# Minibinder design review: very short patch repair endonuclease

The target is very short patch repair endonuclease from the Terrabacteria group.

Target sequence: MVDNLTPQDRRKTMRSVKGKGTSLERRLSAMLAGMGLSGWKKNVGDITGKPDVVFPQERVLIFVDGCFWHGCPLCNRKLPKTNREYWERKIKRNIERDEQNTIVLADNGWRVIRIWEHEMQDATTRSNIRSKIREAVTGKENN

Starting binder: SRFFRYLRRSAELIEAGRLTKFIVATYPDLFEHYASRSLANAAKSAVKSGDPEAVRRFIEENE

All structures and outcomes here come from computational prediction, not from measurement.

## Phenylalanine 22 to leucine, alanine 25 to methionine

When introduced into the starting binder, these edits severely impair predicted binding. In the binder's second helix, Phe22 rests against target Arg59, Gly109, Trp110 and Arg111, and Ala25 against target Arg111. The mutant cannot be placed reliably. Leucine may cover less surface than the ring, or methionine may crowd the site. The start remains the working design.

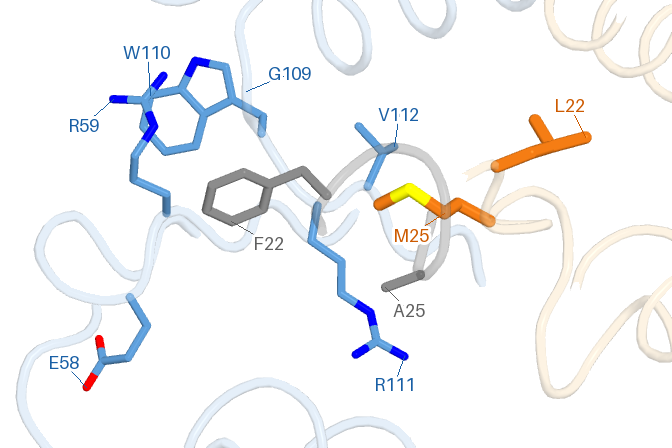
Phenylalanine 22 to leucine and alanine 25 to methionine, overlaid on the earlier pose, with old side chains gray, new ones orange and target residues, including Arg59, Trp110 and Arg111, blue. Here and below, any dashes link polar atoms that lie close in one sampled model; some don't hold up in repeat predictions, and the text doesn't count them.

## Alanine 11 to leucine, arginine 18 to lysine

For this mutant, the result is a gain in predicted binding over the working design. Neither binder position holds a steady target contact before or after, so contacts do not explain the gain. Both edits are carried forward.

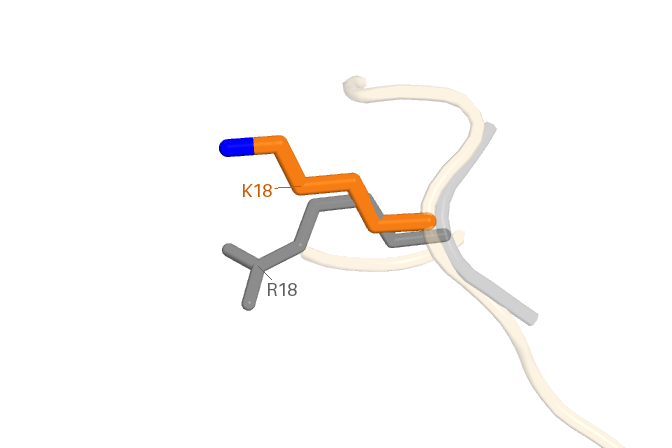
Arginine 18 to lysine, with no target residue close enough to draw.

## Alanine 16 to serine, leucine 39 to threonine

This mutant is a weaker predicted binder than the working design. Neither position engages the target in either form, yet the pose shifts and binder Thr26 loses its hydrogen bond to the backbone of target Trp110. Both new residues favor helices less, which may act indirectly. The edits are dropped.

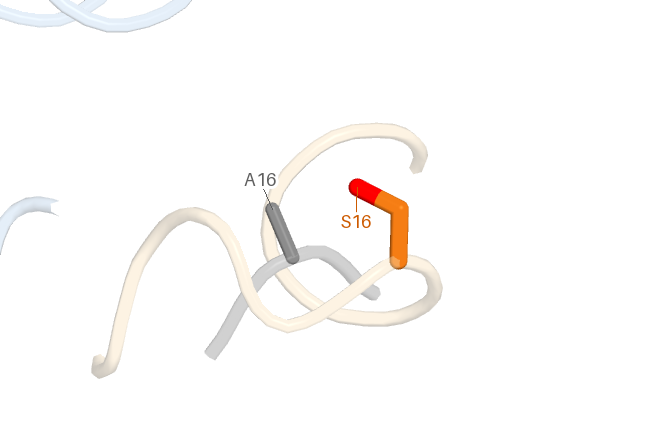
Alanine 16 to serine, with the old binder overlaid on the new pose and no target residue nearby.

## Phenylalanine 22 to tyrosine, alanine 25 to tryptophan, leucine 30 to threonine

With these edits in place, the binder is expected to bind far worse. Previously, Phe22 touches target Gly109, Ala25 meets target Arg111, and Leu30 lies against target Thr102 and Arg114. No dependable pose remains, and nothing is kept. Both mutants that enlarge Ala25 fare badly, suggesting limited room, although neither isolates that edit.

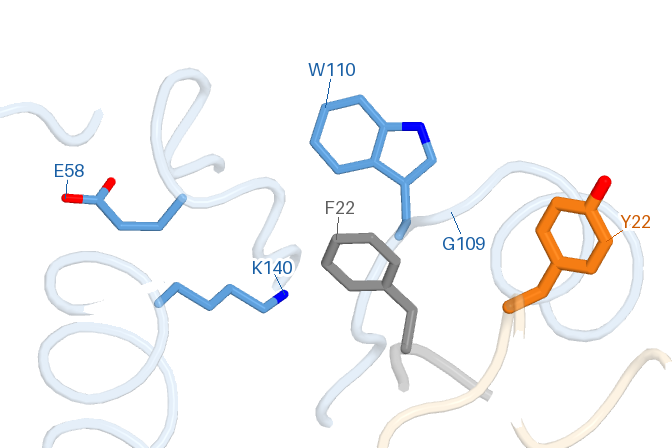
Phenylalanine 22 to tyrosine on the earlier pose, near target Gly109 and Trp110.

## Serine 10 to isoleucine, alanine 16 to serine

Introducing this pair sharply lowers predicted binding. Neither original residue, both in the binder's first helix, contacts the target consistently, so the loss of a credible pose is unexplained. Serine at position 16 recurs in a losing mutant, again with another edit. The working design stands.

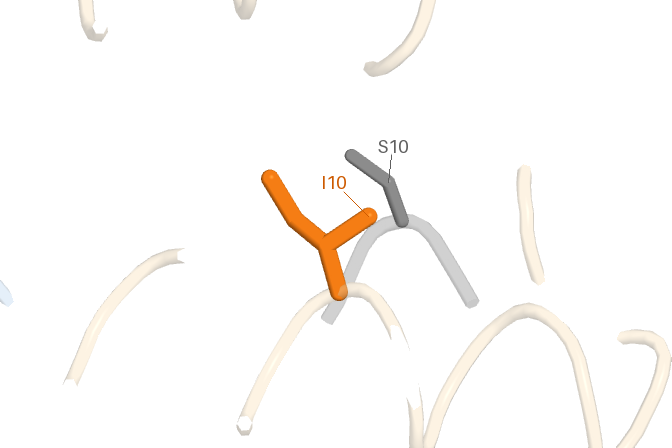
Serine 10 to isoleucine, with no target residue in range.

## Glutamate 12 to alanine, lysine 21 to proline, phenylalanine 31 to leucine

The outcome of these edits is a greatly destabilized modelled complex. None of the replaced residues has a lasting target contact, yet the binder's placement becomes uncertain. An effect on its own fold is possible, but the contacts give no answer. The set is discarded.

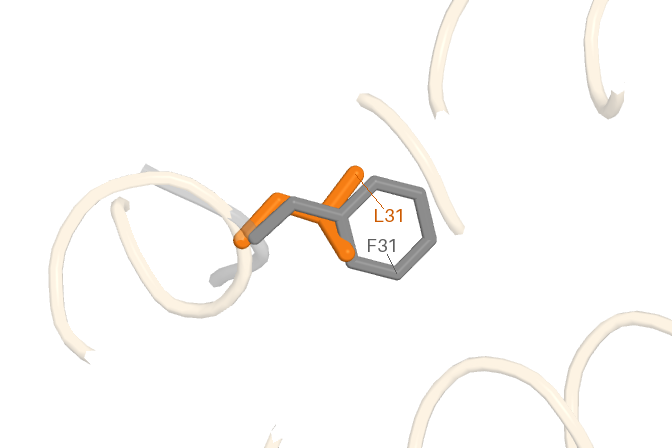
Phenylalanine 31 to leucine on the earlier pose, with no target residue nearby.

## Arginine 2 to glycine, aspartate 29 to threonine, leucine 30 to isoleucine

When made together, these edits severely impair predicted binding. Binder Arg2 hydrogen-bonds to the backbone of target His70 and Gly71 and leans on target Ile95. Binder Asp29 forms salt bridges with target Arg111 and Lys132, while Leu30 meets target Thr102 and Arg114. The mutant has no reliable pose and is dropped. Lost charges could contribute, as could isoleucine's different branching.

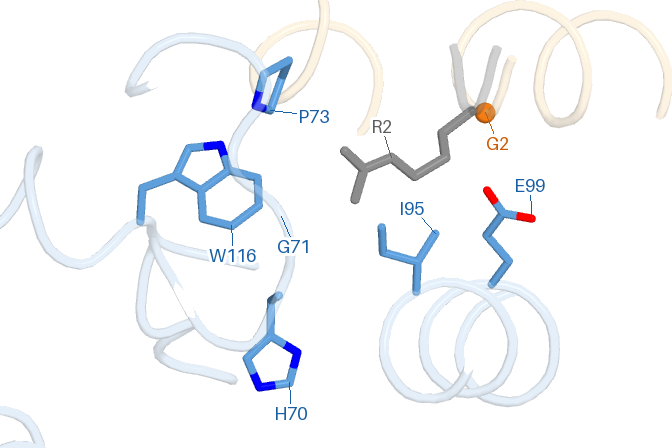
Arginine 2 to glycine on the earlier pose, near target His70, Gly71 and Ile95.

## Arginine 2 to valine, lysine 21 to tyrosine, phenylalanine 22 to tryptophan

The result for this mutant is a large loss in computed binding. Valine cannot reproduce Arg2's side-chain hydrogen bonds to the target's His70 and Gly71, and tryptophan may fit poorly where Phe22 meets target Gly109. Binder Lys21 has no steady contact to lose. Without a trustworthy pose these remain inferences, and the working design stays.

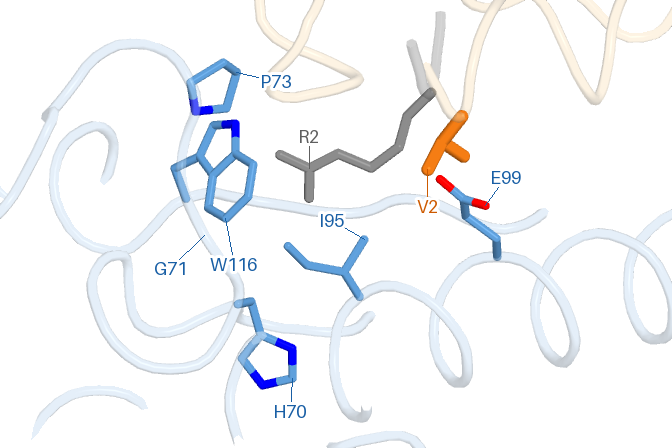
Arginine 2 to valine on the earlier pose, beside target His70, Gly71 and Ile95.

## Aspartate 29 to serine, glutamate 32 to glutamine

This mutant is a far weaker predicted binder than the working design. Binder Asp29 pairs with target Arg111 and Lys132, and binder Glu32 with the same lysine. Both replacements are polar but neutral, and no convincing pose survives, suggesting that this basic patch needs negative charge opposite it. Neither edit is kept.

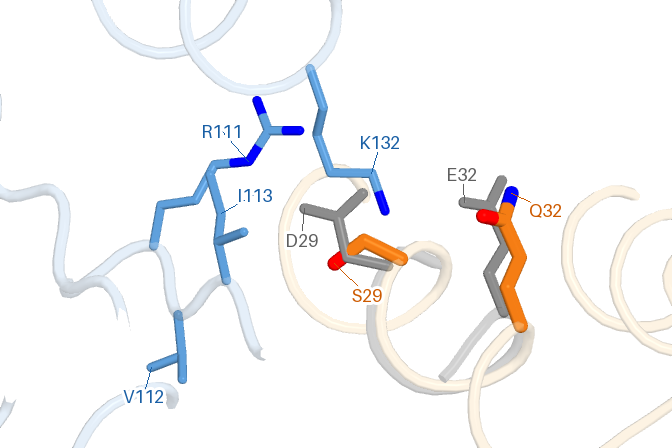
Aspartate 29 to serine and glutamate 32 to glutamine on the earlier pose, near target Arg111 and Lys132.

## Arginine 2 to lysine, threonine 26 to glycine

With this pair in place, the binder is expected to bind worse. Thr26 originally sits against target Ala106 and Val112 and hydrogen-bonds to the backbone of target Trp110 and Val112. The mutant docks differently: Gly26 makes a backbone-to-backbone hydrogen bond with target Gly71, formerly a partner of Arg2, while Lys2 finds no steady partner. Losing either original side chain might release the old pose. The pair is dropped.

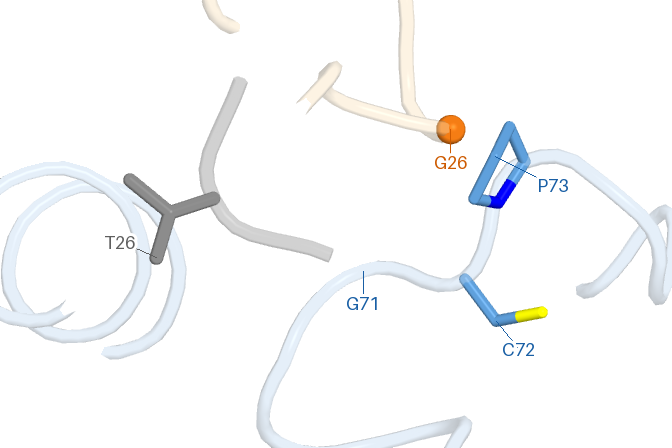
Threonine 26 to glycine, with the old binder overlaid on the new pose near target Gly71, Cys72 and Pro73.

## Arginine 2 to alanine, histidine 33 to asparagine

When introduced into the working design, these edits greatly impair predicted binding. Binder His33 hydrogen-bonds to the target's Asp65, Trp116 and Arg114 backbone, and nestles against target Arg114, Ile115 and Trp116. Asparagine may not match the ring's shape, and alanine lacks Arg2's reach toward the target loop. The mutant has no dependable placement and is set aside.

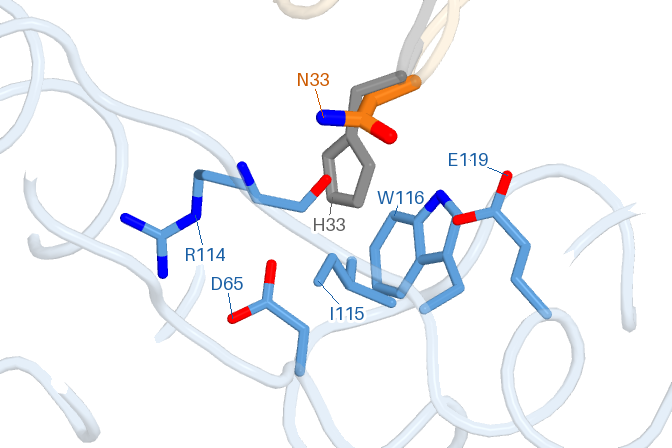
Histidine 33 to asparagine on the earlier pose, near target Asp65, Arg114 and Trp116.

## Lysine 21 to leucine, aspartate 29 to tryptophan

Here the result is a large loss in predicted binding. Binder Lys21 has no regular target partner, whereas replacing Asp29 puts a bulky neutral ring where a carboxylate paired with target Arg111 and Lys132. That seems the likelier reason no reliable pose emerges, although it is not isolated. Neither edit is retained.

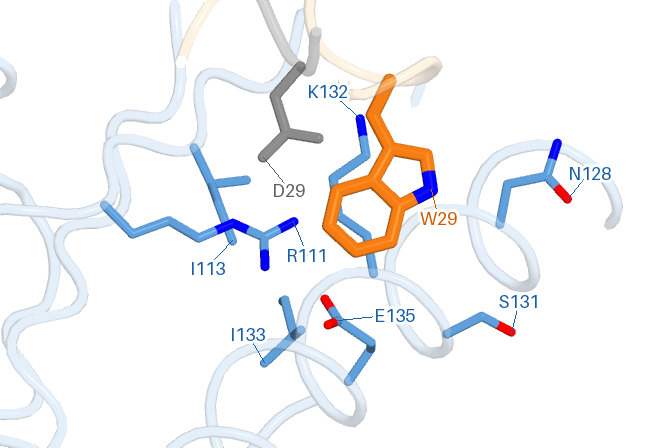
Aspartate 29 to tryptophan on the earlier pose, near target Arg111, Ile113 and Lys132.

## Serine 10 to isoleucine, lysine 21 to proline, proline 28 to isoleucine

Introducing these edits greatly raises predicted binding. None of the positions steadily contacts the target before or after, and binder Thr26 even loses its hydrogen bond to the backbone of target Trp110, so contacts do not account for the gain. Moving proline from the middle of the second helix toward its start may favor that helix. Ile10 and Pro21 each appear earlier in losing mutants, so context seems to matter. All three edits enter the working design.

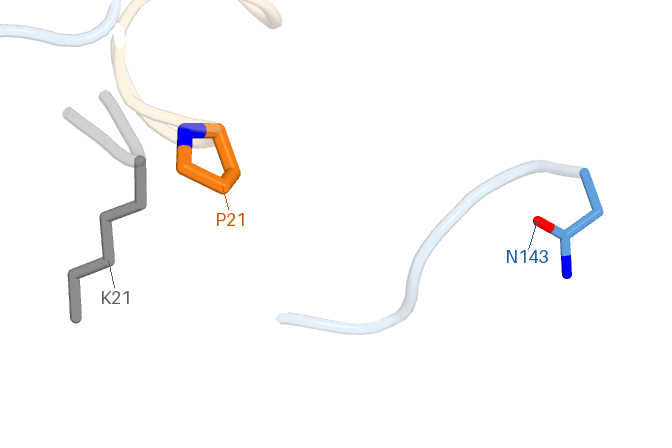
Lysine 21 to proline, with target Asn143.

## Arginine 2 to lysine, histidine 33 to aspartate

The outcome of this pair is a much less stable modelled complex. Aspartate removes the His33 ring that lies against target Trp116 and may be repelled by target Asp65. Lysine keeps Arg2's charge but may not reproduce its bonds to target His70 and Gly71. The pose is unresolved, and both edits are dropped.

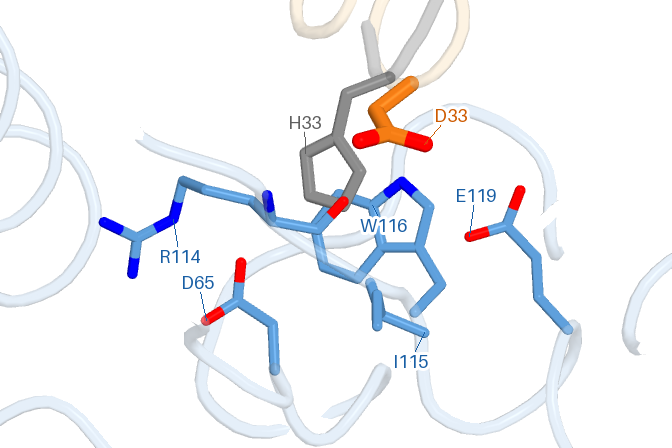
Histidine 33 to aspartate on the earlier pose, beside target Asp65, Arg114 and Trp116.

## Valine 24 to arginine, phenylalanine 31 to leucine

This mutant is a stronger predicted binder than the working design. Neither position makes a persistent target contact in either form. Elsewhere, binder Tyr27 comes to rest on target Ala106, while binder Arg9 loses touch with target Ile103. The benefit may be an indirect adjustment, and neither edit can be credited alone. Both are carried forward.

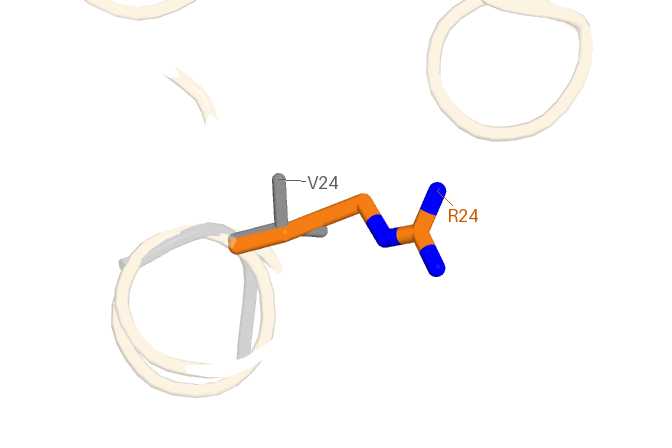
Valine 24 to arginine, with no target residue close enough to show.

## Arginine 2 to lysine, aspartate 29 to serine

With these edits in place, the binder is expected to bind far worse. Serine cannot keep Asp29's salt bridges to target Arg111 and Lys132, and lysine may again substitute poorly for Arg2 at target His70 and Gly71. No credible pose is found, and the working design is unchanged.

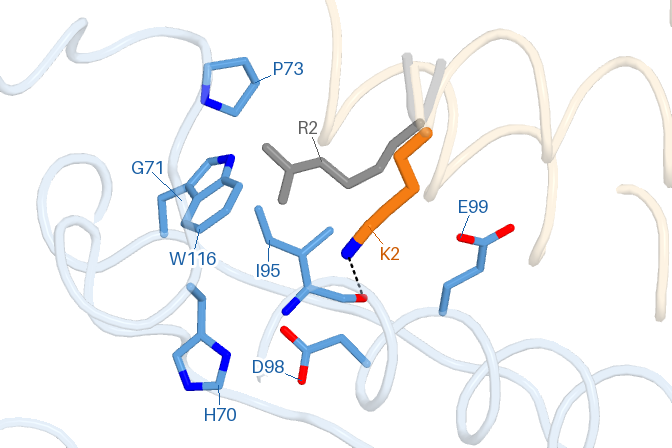
Arginine 2 to lysine, near target His70, Gly71, Ile95 and Glu99.

## The resulting design and what the target wants

The best design overall is predicted to bind far better than the start. It carries Ile10, Leu11, Lys18, Pro21, Arg24, Ile28 and Leu31.

Final binder: SRFFRYLRRILELIEAGKLTPFIRATYIDLLEHYASRSLANAAKSAVKSGDPEAVRRFIEENE

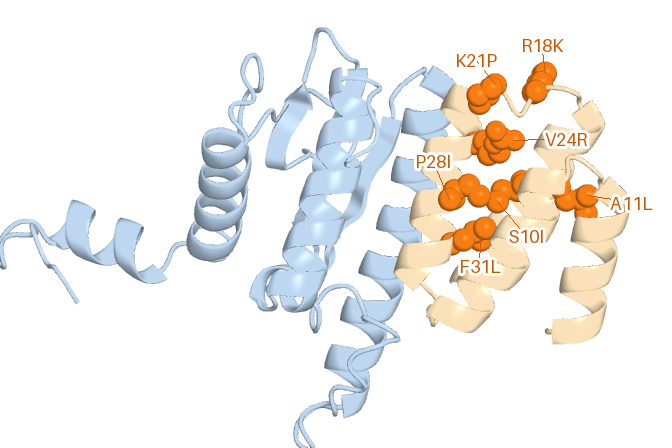
The whole final complex, with the target pale blue, the binder pale orange and side chains that differ from the start as orange spheres.

On the binder's first helix, the predictions favor long basic side chains: Arg2 reaching the backbone of target His70 and Gly71, with Arg5 and Arg9 paired to target Glu99 and Asp107. On the second, they favor aromatic Phe22 and small Ala25 against target Arg111, Thr26 bonded to the backbone of target Val112, and hydrophobic Leu30 against target Thr102 and Arg114. Acidic Asp29 and Glu32 complement the target's Arg111 and Lys132 patch, while His33 supplies a hydrogen-bonding ring beside target Asp65 and Trp116. Binder Tyr6, Tyr27 and Tyr34 add packing but, like Arg5 and Arg9, are never edited.

The predictions disfavor neutralizing the binder's acidic pair, enlarging Ala25, or replacing Arg2, Phe22, Thr26, Leu30 or His33, though every such edit comes in combination with others. They favor preserving this contact face and varying positions without steady target contacts, where all the computed gains arise, along with some large losses.